Nanobody variants against a C2 domain-containing protein

The target was a C2 domain-containing protein, possibly a single domain of it.

Target sequence: MENMEKYVVICYAVHEEKIERYKTFDNKKDAYIFVKEDSQNLYKQKSHNSDDDWNAKIDFTCGDDGVAYLSVDDKEYIWTWEVIEIN

Starting nanobody, numbered sequentially along the chain: EVQLVESGGGLVQAGGSLRLSCAASGFSIGPNYMGWYRQAPGKQRVVVASIYGETIKKYPDSVKGRFTISRDNAKNTVYLQMNSLKPEDTAVYYCAKMSVILQEALHWGQGTQVTVSS

Every structure and effect on binding described here was predicted computationally rather than measured.

The first trial changed the nanobody's tyrosine 52 and glycine 53, both in CDR2, to asparagine. Tyr52 had rested against target Tyr69 and hydrogen-bonded to target Thr80, while Gly53 only grazed Tyr69. The pair was predicted to be deleterious, and the starting design remained the parent sequence. The variant could not be placed reliably on the target, so no contacts explained the result.

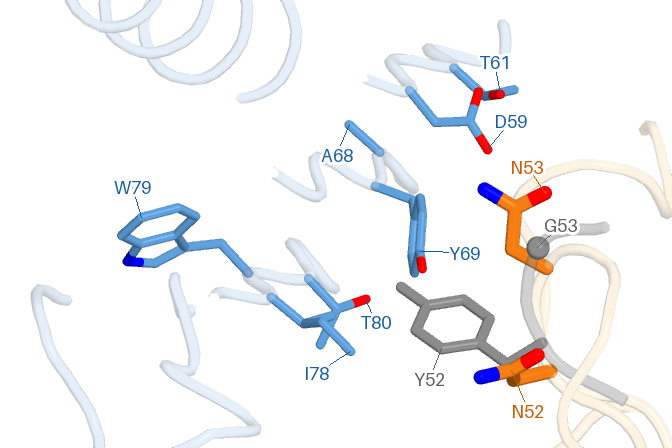
Tyrosine 52 and glycine 53 to asparagine, with old side chains in gray, new ones in orange, and target residues including Tyr69 and Thr80 in blue. Dashes in these pictures mark polar contacts in a single prediction; the discussion ignores those that don't recur across predictions.

In CDR1, the second trial changed glycine 30 to leucine and proline 31 to glutamine. Gly30 had brushed target Thr61, and Pro31 had sat against target Thr61 and Val67. The mutations were expected to reduce affinity and were dropped. The binding geometry was uncertain, though replacing both glycine and proline may have altered the loop's shape.

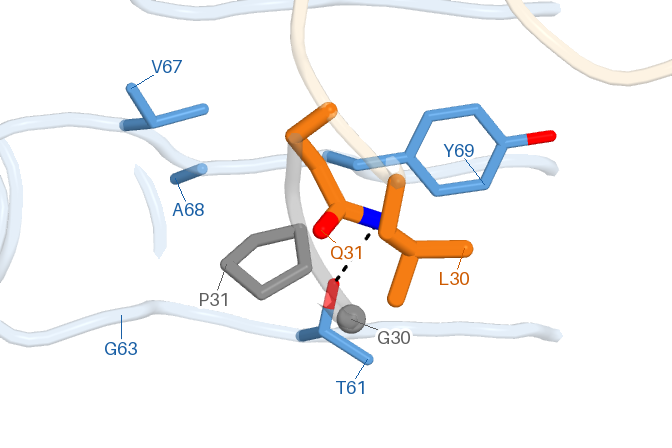
Glycine 30 to leucine and proline 31 to glutamine, near target Thr61 and Val67.

The third trial changed CDR1 asparagine 32 to methionine. Asn32 had hydrogen-bonded to target Asp65 and touched target Val67. The modelled interaction got weaker, and the parent sequence stood. No dependable structure emerged, but methionine lacks the amide that probably suited the aspartate.

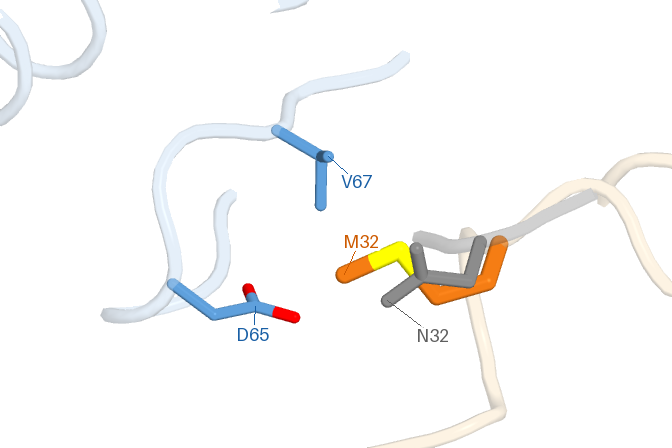
Asparagine 32 to methionine, overlaid on the parent's pose beside target Asp65 and Val67.

The fourth trial changed tyrosine 52 to leucine, replacing the CDR2 side chain that met target Tyr69 and hydrogen-bonded to target Thr80. This was predicted to stabilize the complex greatly, and the variant became the parent sequence. Leu52 nestled against target Val14, Tyr69 and Thr80, and nanobody Ile101 gained a backbone hydrogen bond to target Glu82. A smaller aliphatic side chain probably fitted this largely nonpolar patch better and let CDR3 settle against the target's strand.

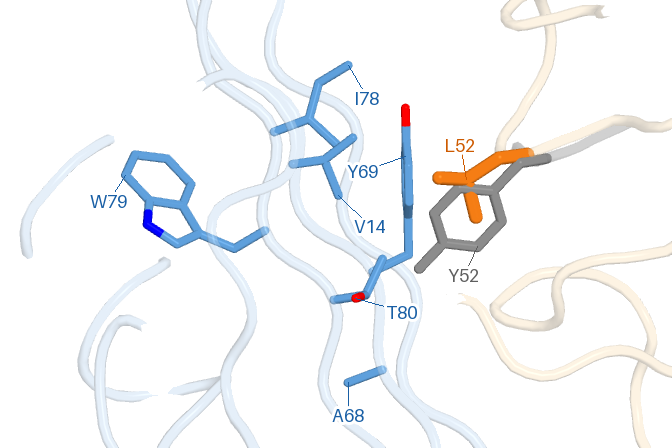
Tyrosine 52 to leucine, among target Val14, Tyr69 and Thr80.

The fifth trial changed leucine 52 to arginine, threonine 55 to proline and serine 99 to isoleucine. Leu52 had occupied the patch just described, Thr55 had leaned on target Lys75, and Ser99 in CDR3 had hydrogen-bonded to target Glu82. The combination was predicted to be very harmful and was discarded. Its placement was unreliable. A charge in the nonpolar patch, a constrained CDR2 backbone or the missing serine hydroxyl could each have contributed.

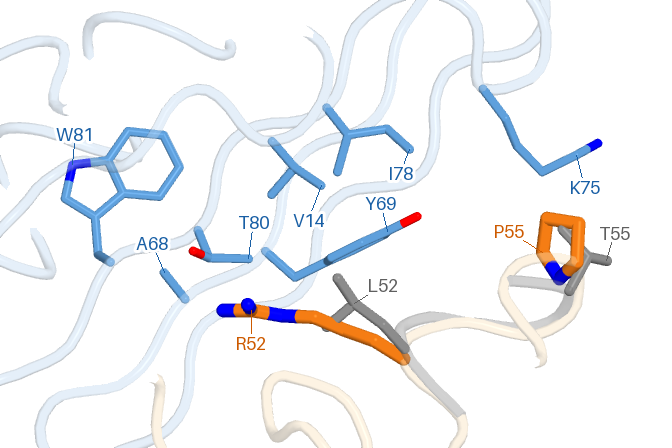
Leucine 52 to arginine and threonine 55 to proline, overlaid on the parent's pose near target Tyr69, Lys75 and Thr80.

The sixth trial changed phenylalanine 27 to arginine in CDR1, with valine 100 to phenylalanine and isoleucine 101 to valine in CDR3. Phe27 had touched target Asp65, Val100 had met target Tyr12, and Ile101 had lain among target Ile10, Tyr12, Glu82 and Ile84. Both CDR3 residues made backbone hydrogen bonds to Glu82. The set was expected to enhance affinity and entered the parent sequence.

Those contacts all persisted, and Phe100 also reached target Val14 and Thr80. Nanobody Lys97 gained a salt bridge to target Asp65, and nanobody Leu102 met target Ile84. The ring's wider coverage of the sheet was a plausible cause, though this trial alone did not separate the mutations.

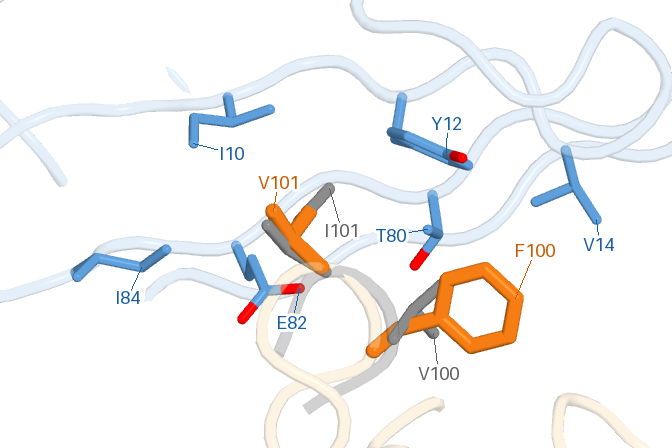
Valine 100 to phenylalanine and isoleucine 101 to valine, with target Ile10, Tyr12, Val14 and Glu82.

The seventh trial changed asparagine 32 to tryptophan and leucine 52 back to tyrosine. Asn32 had engaged target Asp65 and Val67, and Leu52 had contacted target Tyr69 and Thr80. The modelled interaction became much weaker, so neither mutation was kept. The new contacts could not be trusted, but the result agreed with the earlier preference for leucine over tyrosine. The tryptophan's share was unknown.

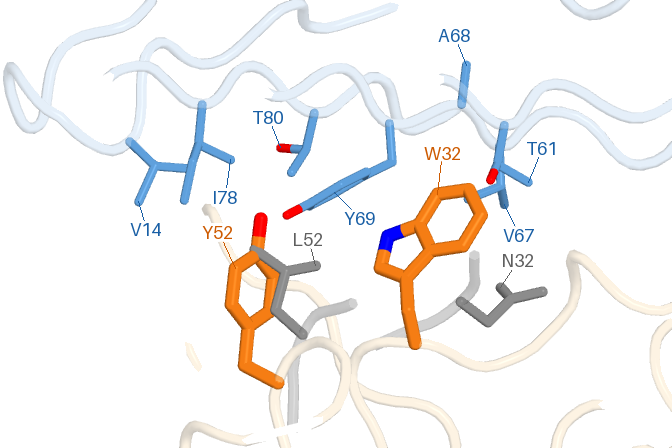
Asparagine 32 to tryptophan and leucine 52 to tyrosine, near target Val67, Tyr69 and Thr80.

At the same positions, the eighth trial changed asparagine 32 to aspartate and leucine 52 to phenylalanine, again replacing the partners of target Asp65, Val67, Tyr69 and Thr80. This pair was predicted to be strongly deleterious and was set aside. No clear binding mode was found. Aspartate may have repelled target Asp65, and an aromatic ring may have been too bulky at position 52.

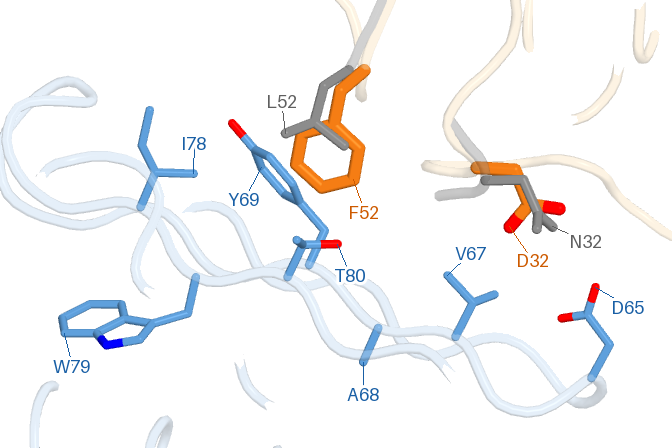
Asparagine 32 to aspartate and leucine 52 to phenylalanine, overlaid on the parent's pose by target Asp65 and Tyr69.

The ninth trial changed glycine 53 to isoleucine, threonine 55 to tyrosine and serine 99 to threonine. The old residues had, respectively, skimmed target Tyr69, touched target Lys75 and hydrogen-bonded to target Glu82. A large loss of affinity was expected, and the parent sequence was retained. With no reliable structure, crowding by the larger side chains was only a possible explanation.

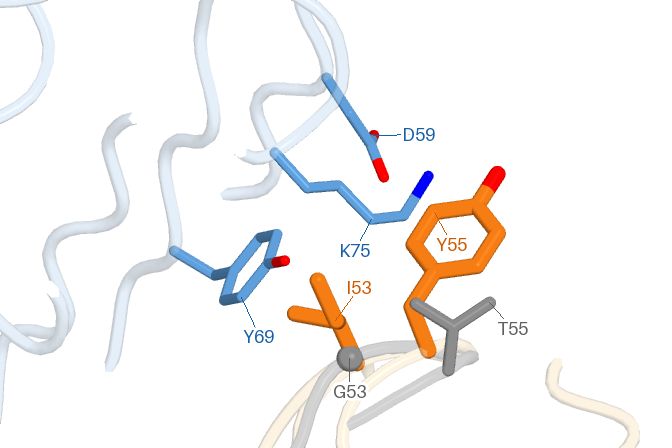
Glycine 53 to isoleucine and threonine 55 to tyrosine, overlaid on the parent's pose near target Asp59, Tyr69 and Lys75.

The tenth trial changed arginine 27 to phenylalanine, isoleucine 56 to tyrosine and phenylalanine 100 to proline. Arg27 had touched target Asp65, and Ile56 in CDR2 had touched target Ile78. Phe100 had covered target Tyr12, Val14 and Thr80 while its backbone bonded to Glu82. The mutations were predicted to destabilize the complex severely and were not adopted.

Phe27 scarcely reached target Asp65, and Tyr56 met target Val14 and Ile78. Pro100 lost the Val14 contact and the hydrogen bond, and neighboring Val101 lost touch with target Ile84. Proline has no backbone NH and may have disrupted the pairing of CDR3 with the target, although its effect was not isolated.

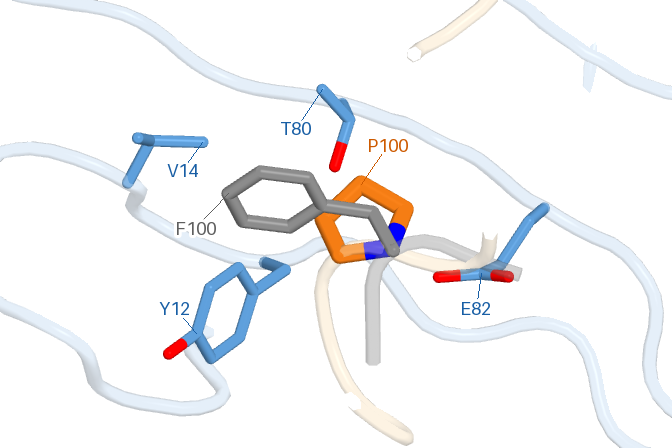
Phenylalanine 100 to proline, with target Tyr12, Val14, Thr80 and Glu82.

The eleventh trial changed threonine 55 to asparagine and serine 99 to isoleucine, replacing the residues that rested on target Lys75 and hydrogen-bonded to target Glu82. Together they were predicted to be very harmful, and the parent sequence stayed. The variant's position was uncertain. Isoleucine cannot offer a hydroxyl to the glutamate, but the mutation at position 55 might also have mattered.

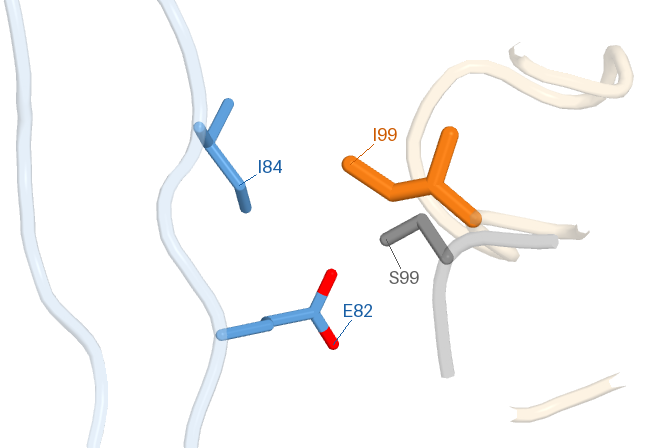
Serine 99 to isoleucine, overlaid on the parent's pose beside target Glu82 and Ile84.

Within CDR3, the twelfth trial changed serine 99 to alanine and phenylalanine 100 to isoleucine. Both old residues had hydrogen-bonded to target Glu82, and the ring had spanned target Tyr12, Val14 and Thr80. The modelled interaction weakened sharply, and the variant was dropped. Its contacts were unresolved, though removing both hydroxyl and ring plausibly cost polar and nonpolar interactions at once.

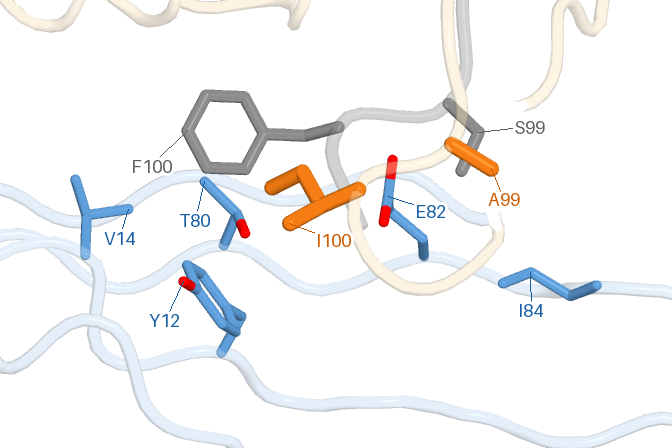
Serine 99 to alanine and phenylalanine 100 to isoleucine, near target Tyr12, Val14 and Glu82.

The thirteenth trial changed arginine 27 to phenylalanine and valine 101 to isoleucine, restoring both starting residues. Arg27 had contacted target Asp65, and Val101 had sat among target Ile10, Tyr12, Glu82 and Ile84. The pair was predicted to be beneficial and was carried into the parent sequence.

Phe27 only grazed Asp65, while Ile101 kept the valine's partners and its backbone bond to Glu82. Nanobody Glu54 and Ile56 gained contacts with target Lys75 and Val14, respectively. Isoleucine may have filled its site more fully, but either mutation could have been responsible. This design differed from that of the fourth trial only by Phe100, which tied the predicted gain since then to that residue.

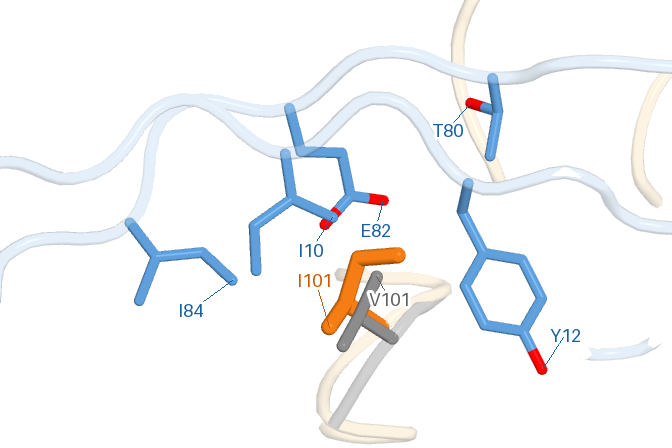
Valine 101 to isoleucine, among target Ile10, Tyr12, Glu82 and Ile84.

The fourteenth trial changed asparagine 32 to tryptophan, leucine 52 to isoleucine and leucine 102 to arginine. Asn32 had engaged target Asp65 and Val67, Leu52 had met target Tyr69 and Thr80, and Leu102 in CDR3 had touched target Ile84. The set was expected to reduce affinity greatly and was rejected.

Trp32 still hydrogen-bonded to Asp65 and touched Val67, but Ile52 lost Thr80 and Arg102 found no steady partner. The salt bridge from nanobody Lys97 disappeared. In CDR2, Glu54 left target Lys75, and Ile56 exchanged target Val14 for Lys75. The cost probably reflected losses spread across the interface.

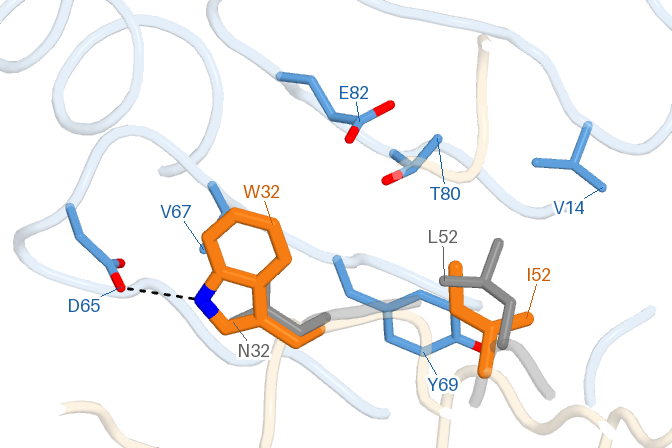
Asparagine 32 to tryptophan and leucine 52 to isoleucine, with target Asp65, Val67, Tyr69 and Thr80.

The fifteenth trial changed isoleucine 56 to valine, shortening a CDR2 side chain that lay against target Val14 and Ile78. This was predicted to be neutral, and the parent sequence kept isoleucine. Val56 touched only Val14, suggesting that the Ile78 contact contributed little.

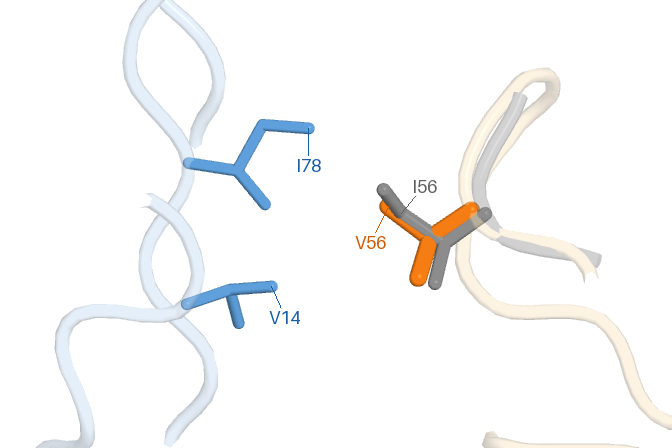
Isoleucine 56 to valine, beside target Val14 and Ile78.

The sixteenth trial changed phenylalanine 100 to histidine, swapping the CDR3 ring that covered target Tyr12, Val14 and Thr80. The mutation was predicted to destabilize the complex and was not kept. His100 retained Tyr12, Val14 and the backbone bond to target Glu82, but lost Thr80. Nanobody Leu52 also lost Thr80, and Ile56 lost Val14. The smaller, more polar ring probably gave less support to the nonpolar cluster shared by CDR2 and CDR3.

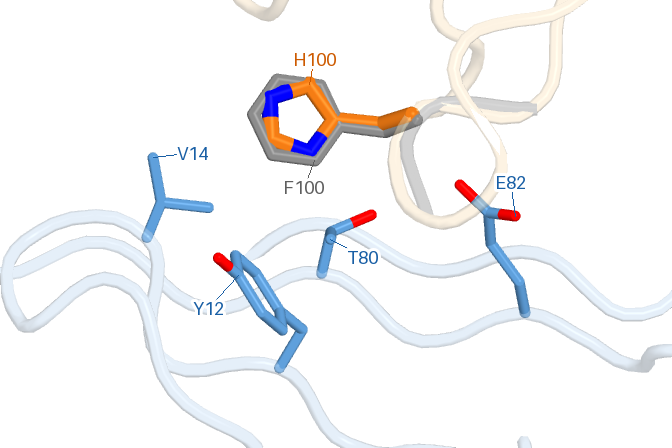
Phenylalanine 100 to histidine, with target Tyr12, Val14, Thr80 and Glu82.

The best design came from the thirteenth trial and differed from the start by tyrosine 52 to leucine and valine 100 to phenylalanine. Its interface was modelled with confidence, and its predicted interaction was far stronger than that of the starting nanobody.

Final sequence: EVQLVESGGGLVQAGGSLRLSCAASGFSIGPNYMGWYRQAPGKQRVVVASILGETIKKYPDSVKGRFTISRDNAKNTVYLQMNSLKPEDTAVYYCAKMSFILQEALHWGQGTQVTVSS

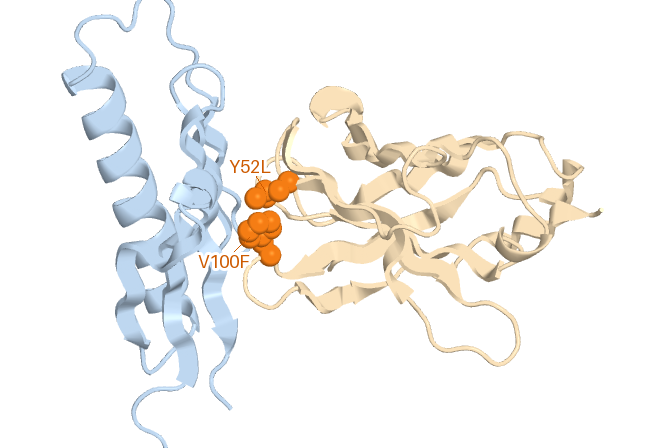
The whole final complex, with the target in pale blue, the nanobody in pale orange and the side chains that differ from the start as orange spheres.

Overall, the predictions favored nonpolar coverage of the target's strands: leucine at nanobody position 52 against target Tyr69 and Thr80, and phenylalanine at 100 across target Tyr12, Val14 and Thr80. Aliphatic residues at 101 and 102 extended that surface toward target Ile10 and Ile84, and position 56 accepted isoleucine or valine. The favored design also kept Pro31 against target Thr61 and Val67, the Asn32 amide and Lys97 charge at target Asp65, and the Ser99 hydroxyl and CDR3 backbone at target Glu82.

The predictions argued most directly against tyrosine at 52, methionine at 32 and histidine at 100. Proline at 100, arginine at 102, other substitutes at 32 or 52 and replacements of Gly53, Thr55 or Ser99 were disfavored only in combinations, so the case for avoiding each was less certain.